The target was a DDE-type integrase/transposase/recombinase from Halorubrum.

Target sequence: MAEIVRFRMESAYLNTRLHGQKFWLYGAVDPQTNEILHVSLYPTVNKQTTRWFLTELHWRYQLDNVEFLVDDADYLGLVLAEDGYRFQIIRHGNRNAIERVFWGIERRTSSFANSFSNVALETAQNWLEAFAVYHNSRQT

Starting minibinder sequence: MSIFIEIIKKMIKKFKYLKKNGVSKKKLTKILKDFKKYLEKINGTSPSPSVAAVVIFVIEMMLEDLD

A model of the two together, with the target as the first chain:
């Protein structure tokens, strides 16, 4: 019997600027383990960036048995519905894990500002992957 | 998976091992600060983004957690 696996997926504005430019985070978290499944930077949020993030997830995970938990941002639900994913819109409740992840990224990018805000975009993306590895090493 | 991720995973494992085996905060801090200085020195001779920059960010996160 195939087990339904839940991914919490969100996007959020990053207050810390990279070379004076504003960026957005996409993240996916396993709500059972609190582990970061993937996190990426994009210059904007729309249907296209949502599809790019889902493509990156598809490279990393089997999505056939995944149900996505998302907030009511238009572009998230619209893409999931159009592309045939299982999903549920969550207005309240189980947002804490991914909000803690985004807060942790924001806090450390602010704290390390001279290091983070001055690196190339590729290095910032590599830093997010390293952040996820470190974050996950601290989960139970 | 990129090579720098494997380096970071090994570094995290070593750090956790030392911590669990009773190495003091003071000694762990010195080890991390010395390694950061080394990476900053070799990174400073190259203008391009590097594995060193990403490893330095992880060291900074580890140092913050020791505080």
């Amino acid at each position: 019997m195939a087990e339904i696996v839940r991914f919490r997926m969100e996007s959020a504005y990053l207050n810390t600027r990279l070379h004076g430019q504003k960026f957005w985070l996409y993240g996916a978290v396993d709500p059972q383990t609190n582990e970061i499944l993937h996190v990426s930077l994009y210059p904007t949020v729309n249907k296209q960036t949502t599809r790019w993030f889902l493509t990156e997830l598809h490279w990393r995970y089997q999505l056939d048995n995944v149900e996505f938990l998302v907030d009511d941002a238009d572009y998230l639900g619209l893409v999931l519905a159009e592309d045939g994913y299982r999903f549920q819109i969550i207005r309240h409740g189980n947002r804490n894990a991914i909000e803690r992840v985004f807060w942790g990224i924001e806090r450390r990018t602010s704290s390390f500002a001279n290091s983070f805000s001055n690196v190339a975009l590729e290095t910032a993306q590599n830093w997010l992957e390293a952040f996820a590895v470190y974050h996950n090493s601290r989960q139970t | 998976m990129s090579i720098f991720i494997e380096i970071i995973k090994k570094m995290i494992k070593k750090f956790k091992y030392l911590k669990k085996n009773g190495v003091s905060k003071k000694k762990l801090t010195k080890i991390l600060k010395d390694f950061k200085k080394y990476l900053e020195k070799i990174n400073g001779t190259s203008p391009s983004p590097s594995v060193a920059a990403v490893v330095i960010f992880v060291i900074e996160m580890m140092l913050e957690d020791l505080d």

The structures and binding effects that follow may be plausible, but all were computed rather than measured.

The first round tried S50R/E64Q, and predicted binding was essentially unchanged. On the binder's third helix, Glu64 had formed salt bridges with target Arg107 and Arg108. Neutral Gln64 instead hydrogen-bonded to target Arg108 and Ser111, which may have compensated. Binder Arg50, like the serine before it, only grazed target Thr123. The starting design remained the parent sequence.

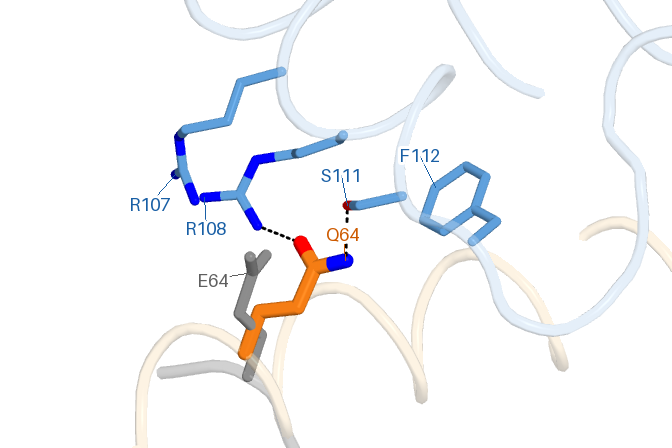
E64Q is shown with the old side chain in gray, the new one in orange, and target Arg107, Arg108, Ser111 and Phe112 in blue. Here and below, any dashes link polar atoms that lie close in one sampled model; the description keeps to bonds found in a majority of the models.

Next came I12L/S50E, which made predicted binding stronger. On the binder's first helix, Ile12 had rested against target Val133 and Tyr134, whereas Leu12 kept only Tyr134. Binder Glu50 hardly reached target Thr123, and binder Phe57 lost target Phe116. These contacts did not explain the gain, but both replacements entered the parent sequence.

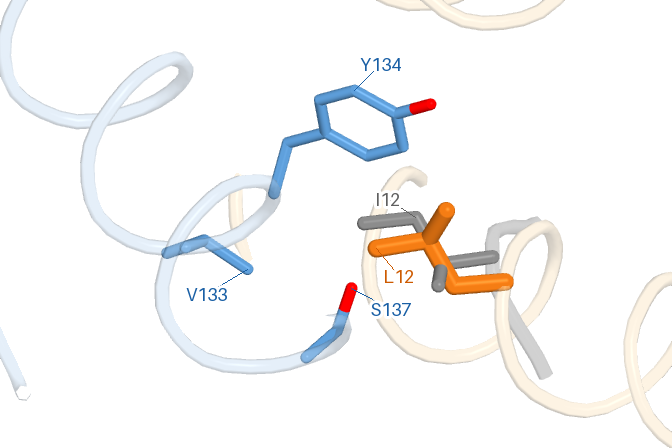
I12L is shown beside target Val133, Tyr134 and Ser137.

With V58E/E60I, predicted binding became far weaker. In the binder's third helix, Val58 had lain against target Tyr134, and Glu60 against target Phe112. The variant could not be placed reliably on the target, so its contacts were unknown. Burying a charge at position 58 may have been costly, but neither replacement was tested alone. Both were dropped.

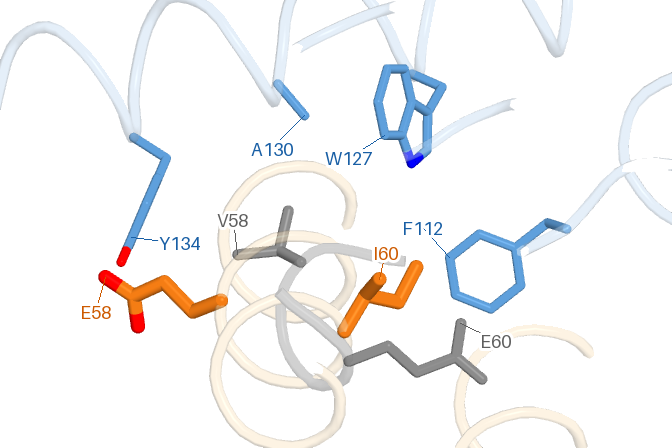
V58E/E60I is shown with target Phe112, Trp127, Ala130 and Tyr134.

Round four, I8F/F57W, gave much weaker predicted binding. Binder Phe8 reached beyond the isoleucine's partner, target Ala130, to Val133 and Tyr134. Binder Trp57 kept target Phe112 and Trp127 and added Ser115, Phe116 and Val119. Why did touching more not help? Perhaps the larger rings shifted the helices, since binder Phe4 lost target Asn126 and binder Met61 lost a backbone hydrogen bond to target Arg108. The parent sequence stood.

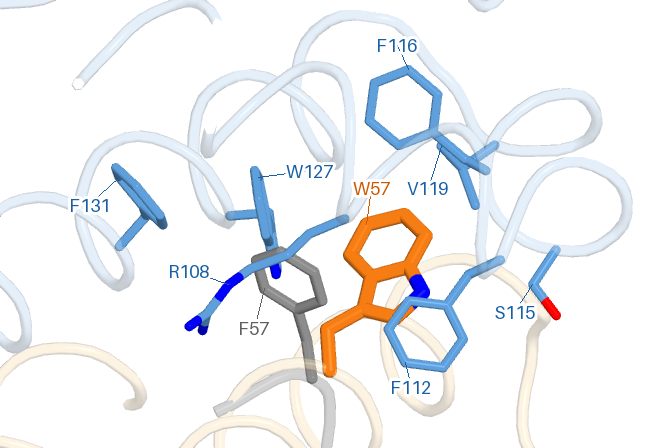
F57W is shown among target Phe112, Ser115, Phe116, Val119 and Trp127.

K10I/F57S/V58M followed, and predicted binding was far weaker. Binder position 10 had no lasting target contact either way. Binder Ser57 still touched target Phe112 but met Trp127 through a hydrogen bond instead of ring packing. At binder position 58, methionine exchanged the valine's contact with target Tyr134 for Trp127 and Ala130, while binder Val54 lost target Asn126. The longer side chain may have disturbed the fit, though the cause was not isolated. Nothing was carried forward.

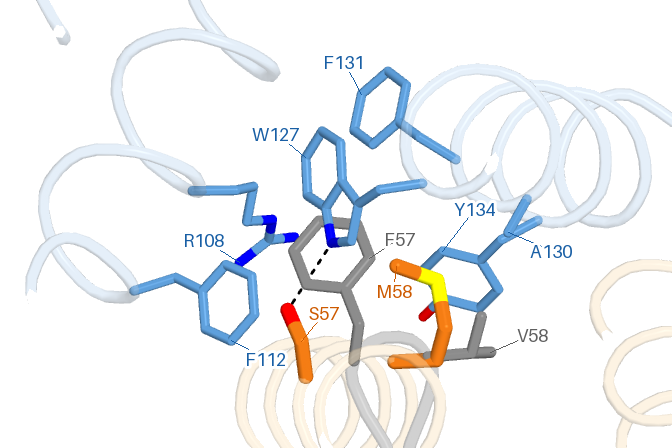
F57S/V58M is shown near target Phe112, Trp127, Ala130 and Tyr134.

In round six, F4H/V54I/F57S strengthened predicted binding. Binder His4 preserved the phenylalanine's packing against target Asn126 and added a hydrogen bond to its backbone. Binder Ile54 offered a little more hydrophobic surface to the valine's partners, target Asn126 and Trp127. Binder Ser57 again touched target Phe112 and hydrogen-bonded to Trp127. Elsewhere, binder Ile5, Leu12 and Ala53 picked up target Ala130, Val133 and Phe112, respectively. The same F57S had now appeared in both a loss and a gain, so its companions evidently mattered. All three replacements joined the parent sequence.

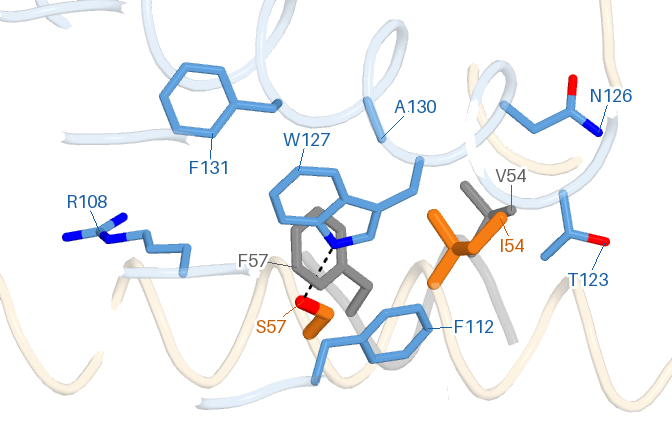
V54I/F57S is shown with target Phe112, Thr123, Asn126 and Trp127.

L12W/I54V/S57Y left predicted binding much weaker. Binder Trp12 kept target Tyr134 but traded Val133 for Ser137 and Arg138, while binder Val54 kept the isoleucine's partners. Binder Tyr57 spread onto target Asn114, Phe116 and Val119, hydrogen-bonding to the Asn114 backbone instead of Trp127. Meanwhile, binder Glu50 lost the hydrogen bond and packing it had by then formed with target Thr123. As in round four, large rings may have gained local contacts at the expense of overall fit. The set was discarded.

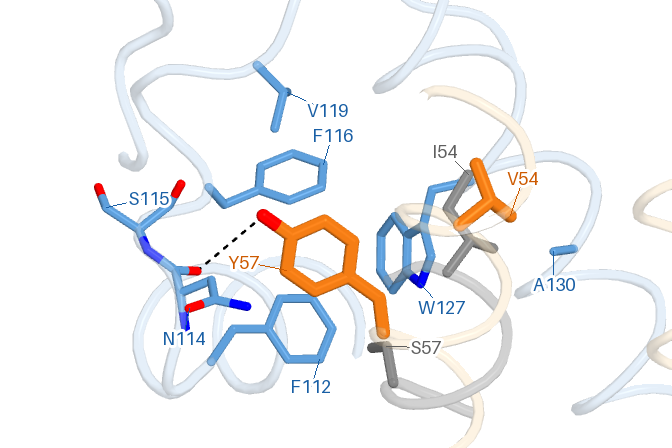
I54V/S57Y is shown beside target Phe112, Asn114, Phe116, Val119 and Trp127.

Round eight tested I8L/I31V, with no appreciable change in predicted binding. Binder Leu8 sat against target Ala130 just as the similarly sized isoleucine had. Position 31, on the binder's second helix, made no persistent target contact before or after. The parent sequence was retained.

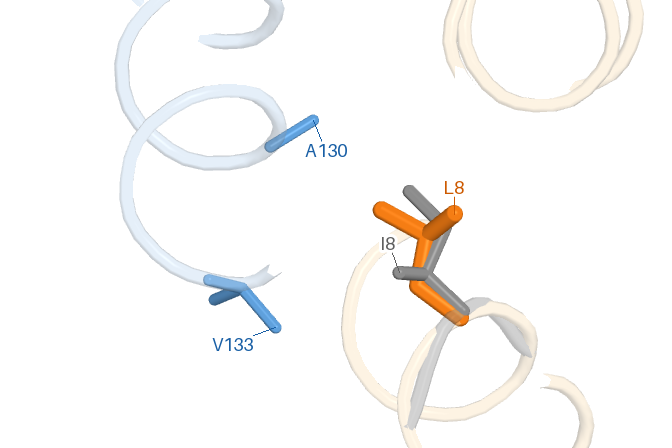
I8L is shown next to target Ala130 and Val133.

For I8L/G44A, predicted binding stayed level. Binder Leu8 again covered target Ala130, suggesting that either aliphatic isomer suited this spot. Neither glycine nor alanine at position 44, in the binder's second helix, engaged the target. Binder Ala53 lost target Phe112 at no evident cost. Neither replacement was kept.

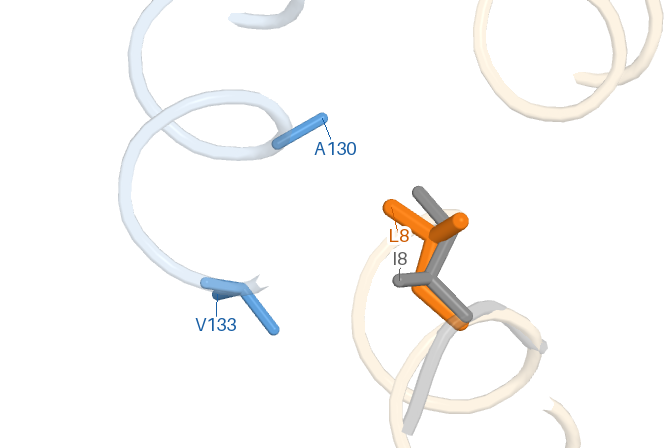
Target Ala130 and Val133 are drawn around I8L.

Then came P49V/M61I, and binding was predicted to be about the same. On the binder's third helix, position 49 had no regular target partner in either form. Binder Met61 had nestled among target Arg108, Trp127, Phe131 and Tyr134, and the shorter Ile61 reached all but Trp127. This largely aromatic patch apparently accepted another sizeable hydrophobic side chain. The parent sequence stayed in place.

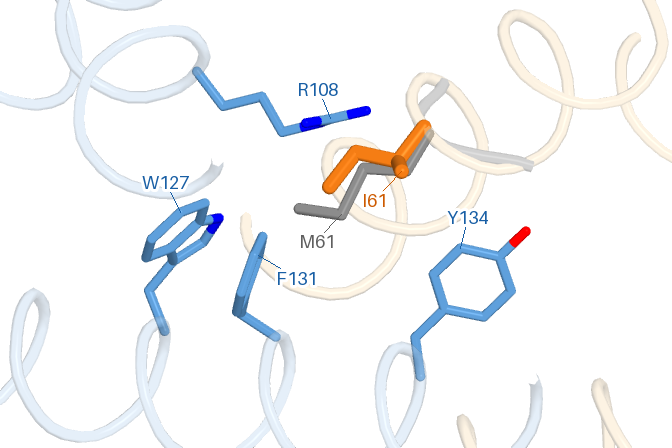
M61I is shown among target Arg108, Trp127, Phe131 and Tyr134.

H4Y/I5V weakened predicted binding. Binder Tyr4 still packed against and hydrogen-bonded to target Asn126, although the bond no longer went to the backbone. Binder Ile5 had spanned target Glu129, Ala130 and Val133, but Val5 reached only Glu129. Reduced hydrophobic coverage was a plausible cause, though the altered hydrogen bond could also have contributed. Both were set aside.

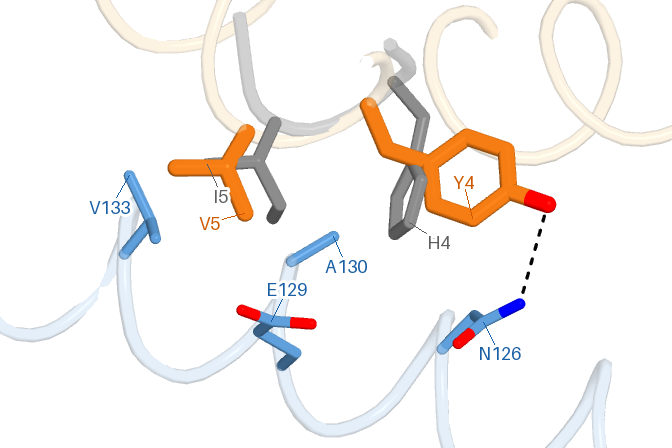
H4Y/I5V is shown with target Asn126, Glu129, Ala130 and Val133.

Round twelve introduced I5M/K9T/M61V, and predicted binding came out far weaker. Binder Met5 kept the isoleucine's partners, but Thr9 lost the contact that the long lysine had made with target Val133. Binder Val61 held target Arg108 and Tyr134 while giving up Trp127 and Phe131, and binder Ile54 also lost target Trp127. Shortening two side chains may have loosened both contacting helices. The parent sequence was unchanged.

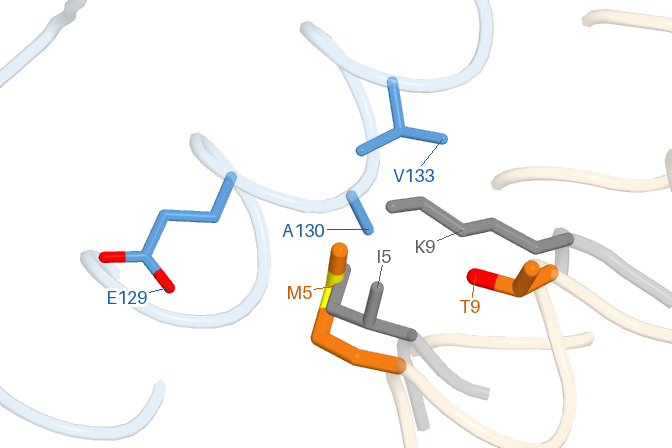
I5M/K9T is shown beside target Glu129, Ala130 and Val133.

I31V/M61I made little difference to predicted binding and was not adopted. Binder position 31 again lacked a stable target contact. This time binder Ile61 kept only target Arg108 and Tyr134, exactly as valine had. So losing the methionine's contacts with target Trp127 and Phe131 was probably not enough to explain the previous round.

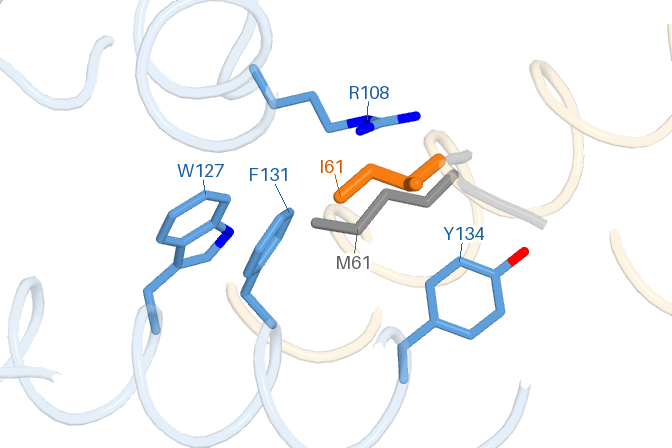
Target Arg108, Trp127, Phe131 and Tyr134 are drawn around M61I.

With I5K/E50H/S57I, the prediction was much weaker binding. Binder Lys5 retained target Val133 but lost Glu129 and Ala130. Binder His50 kept the glutamate's hydrogen bond to target Asn126 but let go of Thr123. Binder Ile57, lacking a hydroxyl, lost the hydrogen bond to target Trp127 and left Phe112, packing instead against Trp127 and Ala130. Binder His4 also moved from target Asn126 to Glu129, suggesting that the binder had shifted. None of this was carried forward.

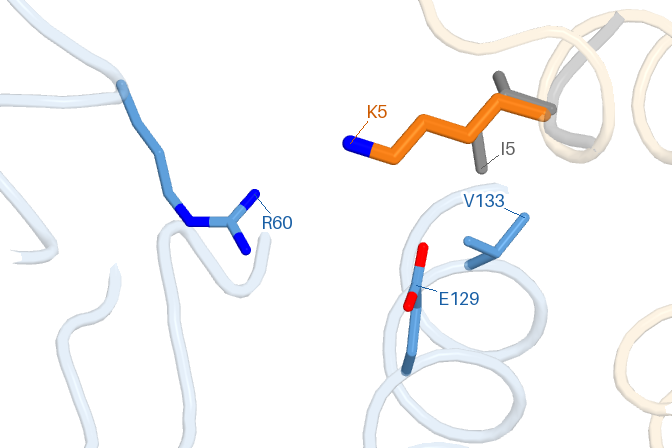
I5K is shown near target Arg60, Glu129 and Val133, with the old binder laid onto the new pose.

S2G/I5Y/E50D produced weaker predicted binding. Binder Gly2 lost the serine's faint contact with target Glu129. Binder Tyr5 touched only target Val133, which binder Lys9 no longer reached. The shorter binder Asp50 held target Thr123 but lost the hydrogen bond to Asn126. An ill-fitting ring or insufficient reach could each have contributed, and the parent sequence stood.

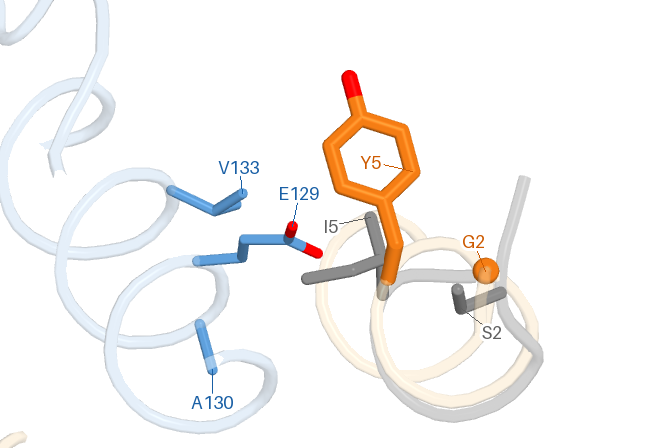
S2G/I5Y is shown with target Glu129, Ala130 and Val133.

Round sixteen tried N21Q/K27E, and predicted binding held steady. These positions, on the binder's first and second helices, had no sustained target contact before or after, which probably explained why even a charge reversal was tolerated. Neither replacement was kept.

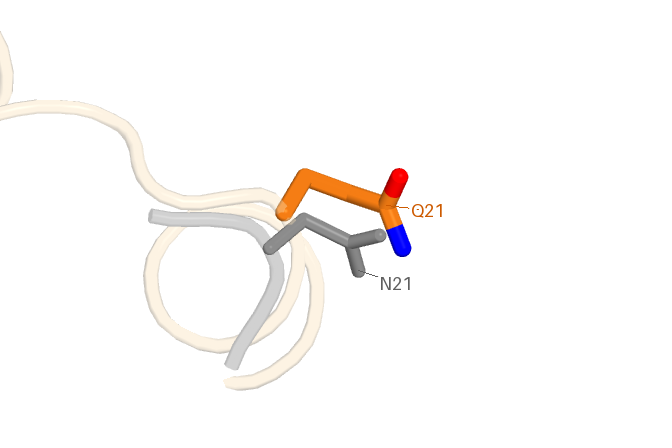
N21Q is shown with no target residue close enough to draw.

The best design was therefore the one from round six. It carried F4H/I12L/S50E/V54I/F57S, had a confidently modelled interface, and was predicted to bind far more strongly than the start.

Final sequence: MSIHIEIIKKMLKKFKYLKKNGVSKKKLTKILKDFKKYLEKINGTSPSPEVAAIVISVIEMMLEDLD

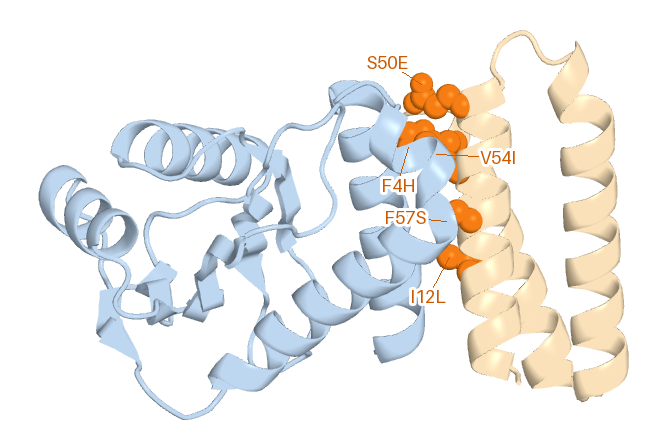
The whole final complex is shown with the target in pale blue, the binder in pale orange, and side chains that differ from the start as orange spheres.

So what did this target want? The predictions favored two binder helices presenting moderately sized hydrophobic side chains. On the first, Ile5, isoleucine or leucine at 8, Lys9 through its long chain, and Leu12 covered target Ala130, Val133 and Tyr134. On the third, Ile54, Val58, methionine or isoleucine at 61, and Met62 met the aromatic surface of target Trp127, Phe131 and Tyr134.

Around that core, the favored design placed polar partners: binder His4 for target Asn126, binder Glu50 for target Thr123 and Asn126, and binder Ser57 for target Trp127. Binder Glu64 and Asp65 paired with the cluster of target Arg107, Arg108 and Arg138, although glutamine was tolerated at 64 and position 65 was never varied.

The predictions argued against giving up binder Ile5 or Val58, shortening Lys9 or Glu50, and adding bulk with phenylalanine at 8, tryptophan at 12, or tryptophan or tyrosine at 57. Because those replacements came in combinations, each warning remained an inference, but together they favored a snug fit with well-placed hydrogen bonds over simply touching more of the target.